An arginine on a target helix, faced by two aspartates of the starting minibinder, is the landmark of this site on a Tox-URI2 domain-containing protein from Bacillota. All structures and outcomes here are model predictions, and none comes from an experiment.

Target sequence: MHGNSKKSKKIHHGYEIYENGRGKKRIVKVGISGGKLNKNGSSPRANGQVNKWNKQAGYKKYSARVVKRNIRGRERALNWERGRSIAVRKAGGKMYRHSRP

Starting binder, 88 residues: MSKLEKLKEKIIEEINKLSDEDLKKLVEEYDDLEDVLEEEYEKLEEGFTGEEIKKAILEETEEYVKSGGKNSGINLEDLYDALIKVRQ

Predicted structure:
């Protein structure tokens, strides 16, 4: 059904993962997914990652939020992610869990 | 057995038949699987071995069934669709 990863035409969403703390949460990763959102608006992809990292940490160190919806196609979604990554880094954020540029 | 459990078993049975080459094609075909692998192994442009791909699939499909699709980075129906394309 979907083609190459860059050429997927699926609706995507964009999410952010934060390190919880006193006061403000810090963005540690931004990401995209072509999967459907849960009924409550959460991302199965982001939820899975947060659950895995929190299990490794032994406490609720991370949380996630969907921040962009209805991105048409993977190419546009990757462009959104790149732009968001640049903006976070320009604001001084260190995204120590973010593996893509 | 639930419908999701039956689909998972069918997919895993087919995954176990794939060569390493076909497993790599599966990653190319299914972008969510590639994303999961890149995060799990912290690789960007390196390839993944067949064992790495199988392990990720087994873990994510188990989580998919357990969570009713709420907490997994891959979707069983999308994985099945990609699998069919690889087998063509």
């Amino acid at each position: 059904m979907h083609g190459n990863s860059k050429k997927s035409k699926k609706i995507h969403h964009g999410y952010e993962i934060y390190e919880n703390g006193r006061g403000k949460k810090r963005i540690v990763k931004v990401g995209i997914s072509g999967g459907k959102l849960n009924k409550n608006g959460s991302s199965p992809r982001a939820n899975g990652q947060v659950n895995k990292w929190n299990k490794q940490a032994g406490y609720k160190k991370y949380s996630a939020r969907v921040v962009k919806r209805n991105i048409r196609g993977r190419e546009r979604a990757l462009n959104w992610e790149r732009g968001r990554s640049i903006a976070v880094r320009k604001a001084g954020g260190k995204m120590y869990r973010h593996s893509r540029p | 057995m639930s419908k999701l459990e039956k689909l998972k078993e069918k997919i895993i049975e087919e995954i176990n038949k794939l060569s390493d080459e076909d497993l790599k094609k599966l990653v190319e075909e299914y972008d969510d699987l590639e994303d999961v692998l890149e995060e799990e192994y912290e690789k960007l442009e390196e390839g993944f071995t067949g064992e790495e791909i199988k392990k990720a699939i087994l873990e994510e499909t188990e989580e998919y069934v357990k969570s009713g699709g709420k907490n997994s980075g891959i979707n069983l129906e999308d994985l099945y669709d990609a699998l069919i394309k690889v087998r063509q």

That arginine is target R74. Each step makes two substitutions in the reference, the best design so far.

D35E and N71A on the binder: predicted binding down against the starting design. In helix 3, the longer E35 keeps the salt bridges to target R74 and R100 and also lies against I32 and R45. In a binder loop, A71 gives up the hydrogen bond to target N47. The pose shifts, and neither substitution is kept.

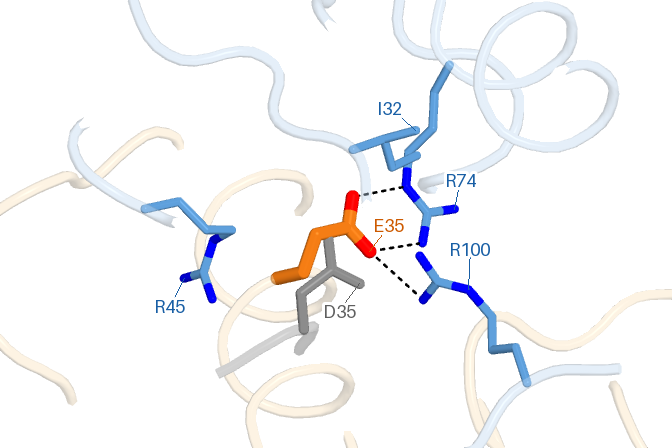
D35E near target I32, R45, R74 and R100, with the old side chain gray, the new one orange and target residues blue. Only one of the repeated predictions is pictured each time, with dashes for its possible hydrogen bonds; the text follows the consensus of the predictions, so the two can differ.

With E28D and K70Q, binding would probably improve, and this design becomes the reference. Binder position 28, in helix 2, only grazes the target's N-terminal loop either way. Loop residue Q70 keeps the backbone hydrogen bonds to target N38 and N47. These nearly identical contacts leave the gain unexplained.

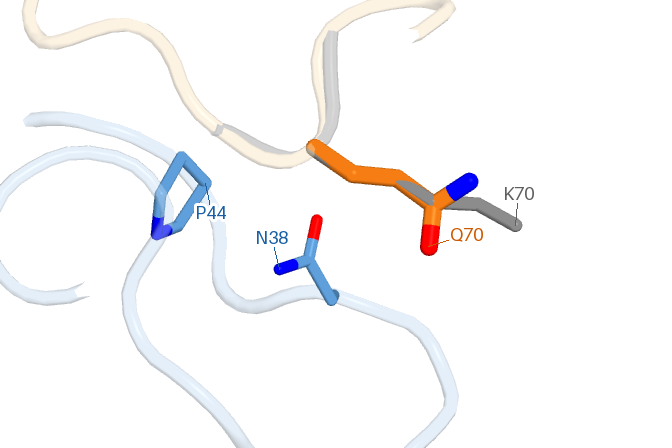
K70Q beside target N38 and P44.

If Y30F and E59S are introduced, the predicted verdict is severe impairment. Binder loop residue Y30 only brushes target K10, as E59 in helix 4 does target K52. The variant cannot be placed reliably, which such marginal contacts do not explain, and it is dropped.

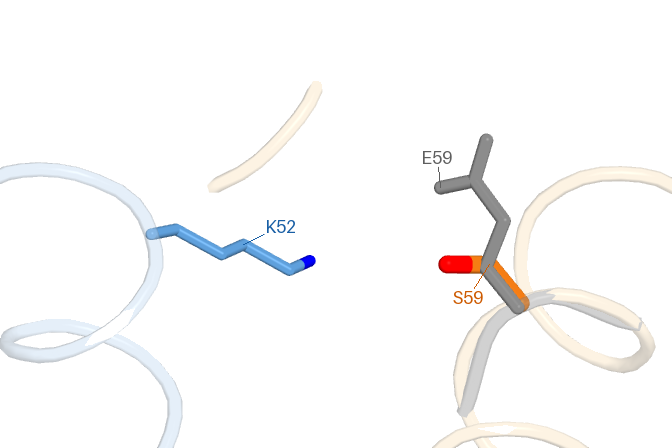
E59S overlaid on the earlier pose, near target K52.

Model output for L44E and Q70D: strongly impaired binding, so the reference stays. Binder loop residue L44 rests against target S99 and R100, whereas E44 finds no lasting partner. D70 retains the backbone bonds. Elsewhere, binder E39 gains a salt bridge to target R45 but leaves Q49, and binder E60 loses its bridge to target K52. Even on this basic surface, extra acids are not automatically useful.

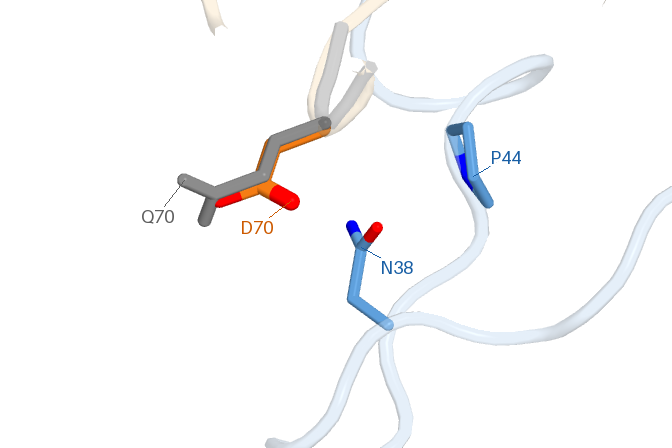
Q70D beside target N38 and P44.

E29D and E34V send predicted binding far down and are discarded. Binder position 29 skims target N4 with either acid. In helix 3, valine cannot make the hydrogen bond that E34 gives target S5. Binder D32 also loses its snug fit against target G34, and the bridge from binder E60 to target K52 disappears, so the damage may extend beyond the substituted positions.

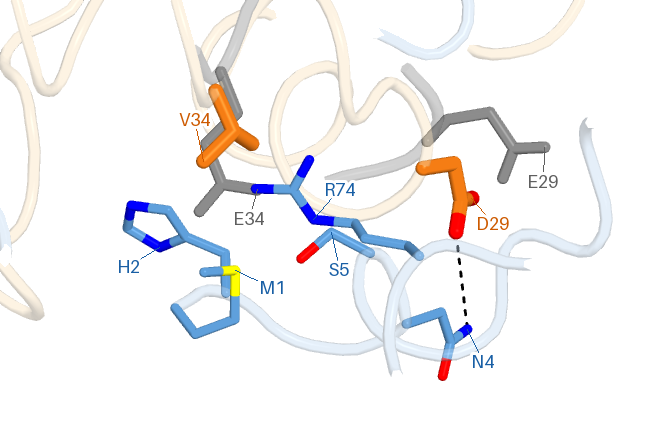
E34V and E29D near target H2, N4, S5 and R74.

If E60Y and Q70S were made, binding would probably be badly compromised, so neither is adopted. No dependable pose emerges. Tyrosine removes the helix 4 charge that pairs with target K52, a plausible cost, although its effect cannot be separated from that of the serine.

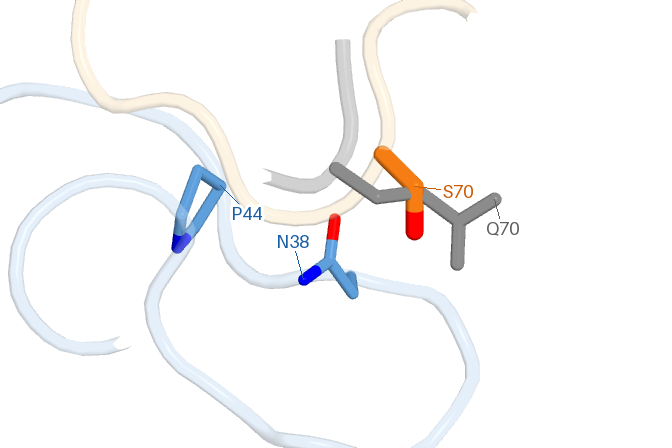
Q70S overlaid on the earlier pose, beside target N38 and P44.

For D35Q and N71P, the computed verdict is a large impairment, with no trustworthy pose, and the reference stands. Glutamine neutralizes the binder acid between target R74 and R100. Proline removes the amide that bonds to target N47 and constrains the loop backbone. Either could be responsible.

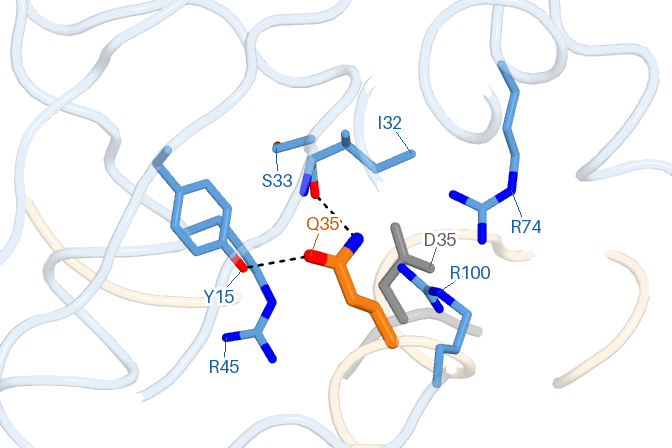
D35Q with target I32, S33, R45, R74 and R100.

The model gives E34N and L44Y improved binding, and both enter the reference. N34 gives up the bond to target S5 and only edges toward R74 and R100. Y44 lies against target R100 and P101, where leucine met S99 and R100. An aromatic ring can suit arginine and proline surfaces, but neither substitution is tested alone.

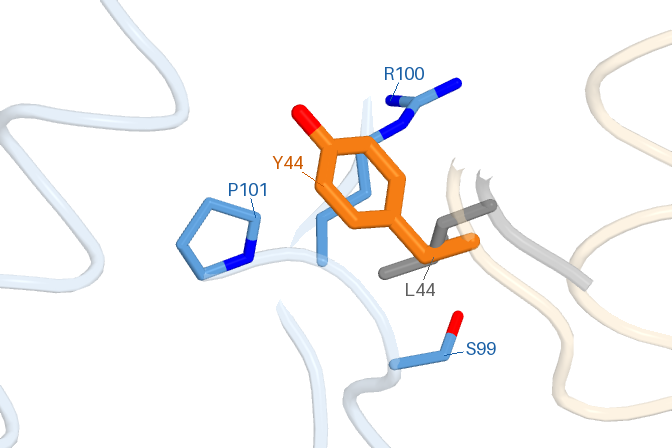
L44Y beside target S99, R100 and P101.

E38M and Q70K on the binder: predicted binding up, giving a new reference. In helix 3, M38 trades a salt bridge with target R100 for close contact with S99 and R100 and a backbone hydrogen bond to S99. Binder E39 also gains a bond to that serine. The restored K70 makes the same contacts as glutamine, so the visible changes center on position 38.

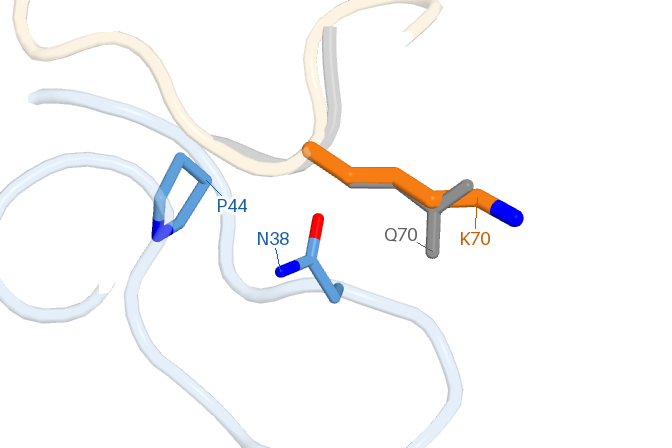
Q70K beside target N38 and P44.

Making D28E and N34E would probably compromise binding, so the shorter residues stay. Binder position 28 remains peripheral. N34, which in the current reference bonds to target H2, becomes a glutamate bonded to S5. Binder D35 loses its backbone bond to target R45, and binder M38 its close fit with target S99, suggesting that helix 3 sits less well.

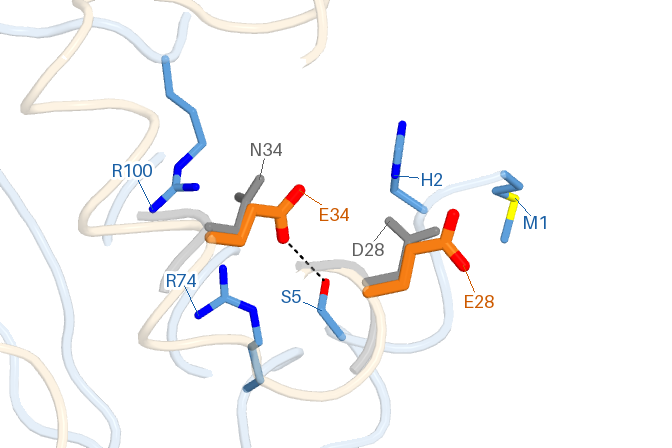
N34E and D28E near target H2, S5, R74 and R100.

Introducing D31Q and V36M brings a large predicted impairment, and both are set aside. In helix 3, D31 touches target S5 and forms a salt bridge with R74, while V36 rests against target R45. The variant has no credible pose, perhaps because glutamine lacks the charge or because methionine fits poorly beside the arginine.

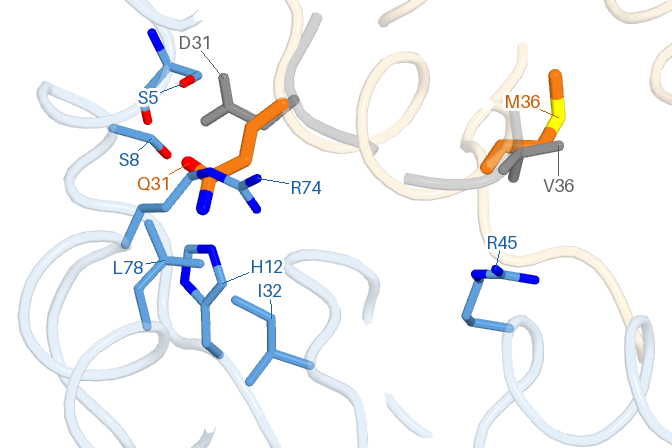
D31Q and V36M overlaid on the earlier pose, near target S5, I32, R45 and R74.

Model output for D28N and D32N: greatly impaired binding and an uncertain pose, leaving the reference unchanged. Both substitutions preserve shape but remove charge. Binder D28 makes only glancing contacts, whereas D32 in helix 3 bonds to the backbone of target G34. A carboxylate accepts backbone hydrogen bonds more strongly than an amide, making position 32 the likelier cause.

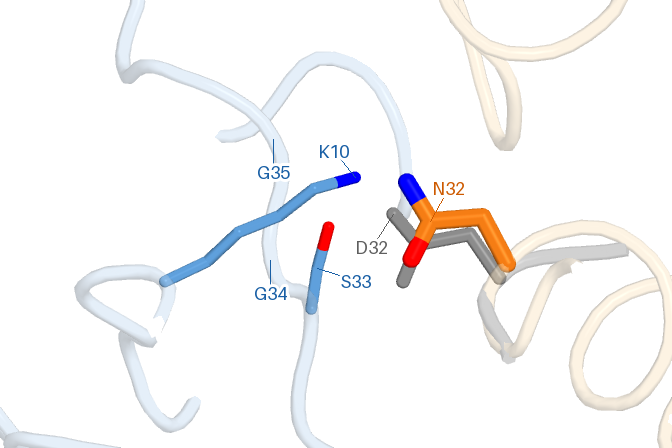
D32N overlaid on the earlier pose, near target K10, S33, G34 and G35.

With M38E and Y44P, predicted binding goes up, and the pair is carried forward. Neither new residue holds a persistent contact, so their predecessors' contacts with target S99, R100 and P101 appear dispensable. Binder D32 now nestles against target S33 and bonds to it, while binder E39 exchanges its bond to target S99 for a salt bridge with R45. The benefit may come indirectly, from how helix 3 settles.

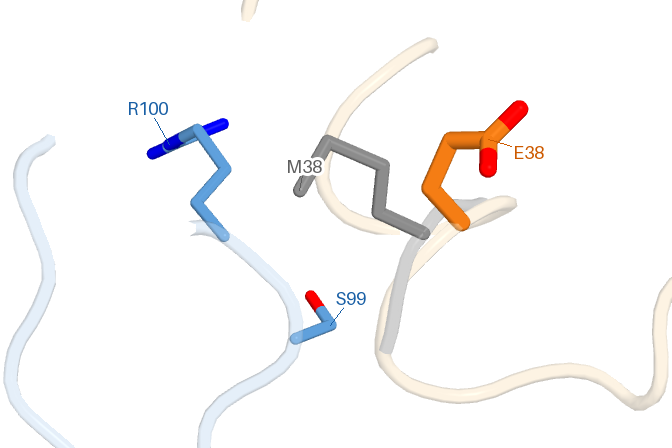
M38E beside target S99 and R100.

D31I and E40K would probably weaken binding sharply, and they are not retained. I31 touches target I32, S33 and R74 but cannot form a salt bridge. E40, in helix 3, pairs with target R45 and K52, whereas lysine brings a like charge and makes no stable contact. The pose changes, and the added nonpolar contact apparently does not compensate.

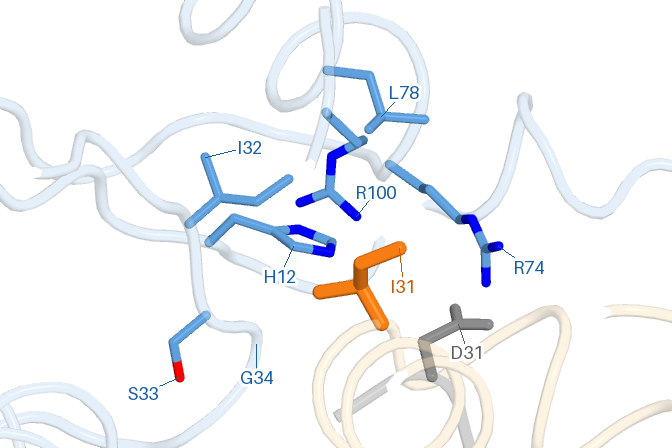
D31I near target I32, S33, G34 and R74.

If E39F and E40Q are introduced, the predicted verdict is heavy impairment, so both glutamates remain. F39 leans on target R100 but forfeits salt bridges to K29, R45 and R100. Q40 still touches target Q49 and K52, without the bridges to R45 and K52. Binder D32 and D35 pick up bridges to target K10 and R45 respectively, but D32 leaves S33. Contact alone seems a poor replacement for charge here.

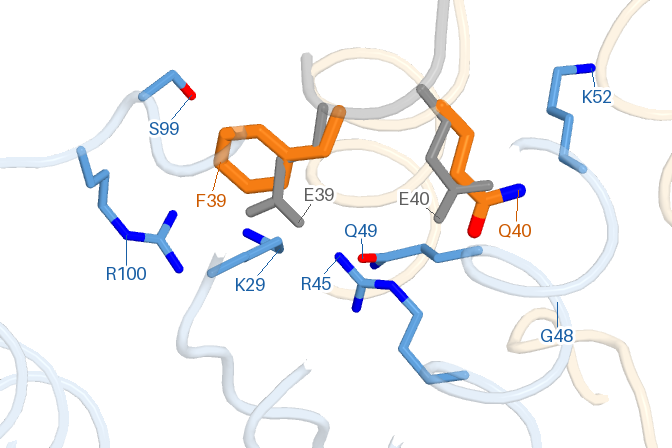
E39F and E40Q among target K29, R45, Q49, K52 and R100.

The computed result for D31L and D32G is much poorer binding, with no settled pose, and the reference holds. Leucine cannot pair with the charge of target R74. Glycine removes the side chain that engages target S33 and G34, and may also loosen binder helix 3.

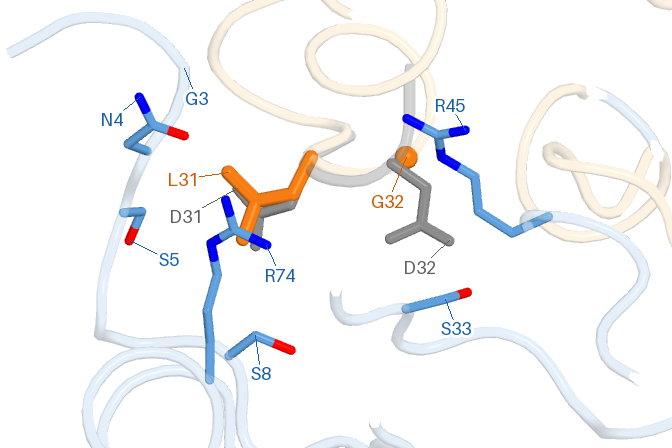
D31L and D32G overlaid on the earlier pose, near target S5, S33, R45 and R74.

V36T and N71Q on the binder: predicted binding far down, and neither is kept. T36 leaves target R45 and bonds to R74, while Q71 leaves target N47 for S8, R74 and E75. These new partners reflect a different pose, suggesting that even modest changes in polarity or length can upset the fit.

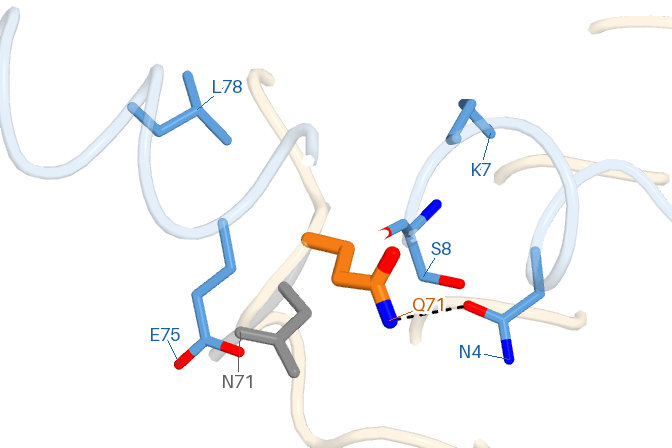
N71Q with the old binder overlaid on the new pose, near target K7, S8 and E75.

With D32N and D35Y, binding would probably be severely compromised, and the reference is retained. The model finds no convincing placement. The pair neutralizes the binder acid at target S33 and G34 and puts a bulky ring in place of the acid bridging R74 and R100. Both losses could contribute.

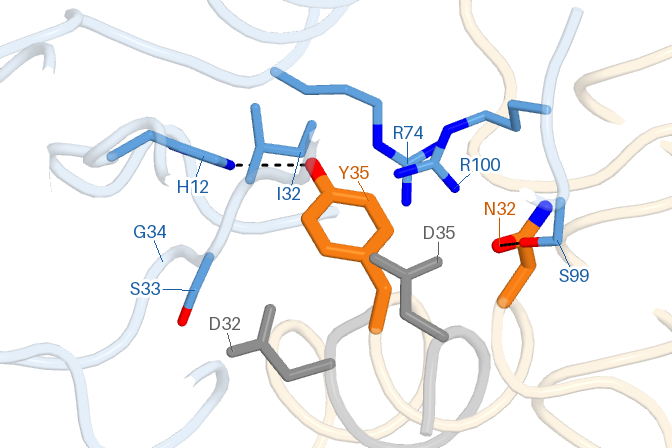
D35Y and D32N near target I32, S33, G34, R74 and R100.

The best design overall is the reference produced by M38E and Y44P. It differs from the start by E28D, E34N and L44P, and has far better predicted binding and a confidently modelled interface.

Final sequence: MSKLEKLKEKIIEEINKLSDEDLKKLVDEYDDLNDVLEEEYEKPEEGFTGEEIKKAILEETEEYVKSGGKNSGINLEDLYDALIKVRQ

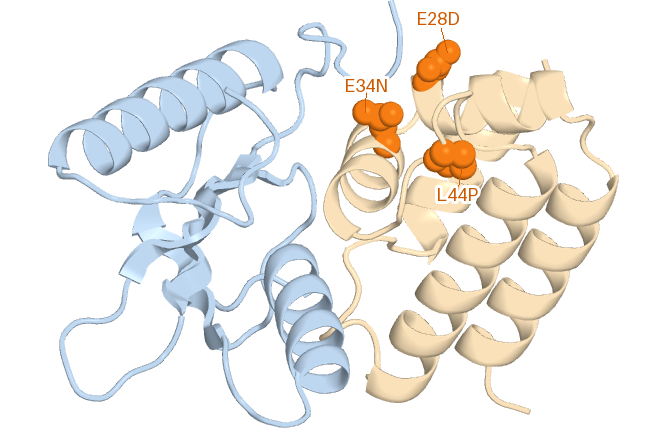
The whole final complex, with the target pale blue, the binder pale orange and side chains that differ from the start as orange spheres.

The predictions favor an acidic helix 3 against this basic target. Binder D31 pairs with target R74, D35 with R74 and R100, E39 with K29, R45 and R100, and E40 with R45 and K52. Binder D32 bonds to target S33 and the G34 backbone, and the compact V36 rests against target R45. At the edges, binder E60 and D78 pair with target K52 and K10 respectively, while the short polar D28 and N34 bond to the backbone of target G3.

The binder loop at 70 to 72 holds target N38, N47 and P44, largely through its backbone. Lysine and glutamine both appear acceptable at 70, while asparagine is preferred at 71. Positions 38 and 44 need no direct contact.

The predictions argue against neutralizing or reversing the central acids, trading them for hydrophobic bulk, or replacing V36 or N71. Because every substitution comes paired with another, these preferences are firmer as a pattern than at any single position.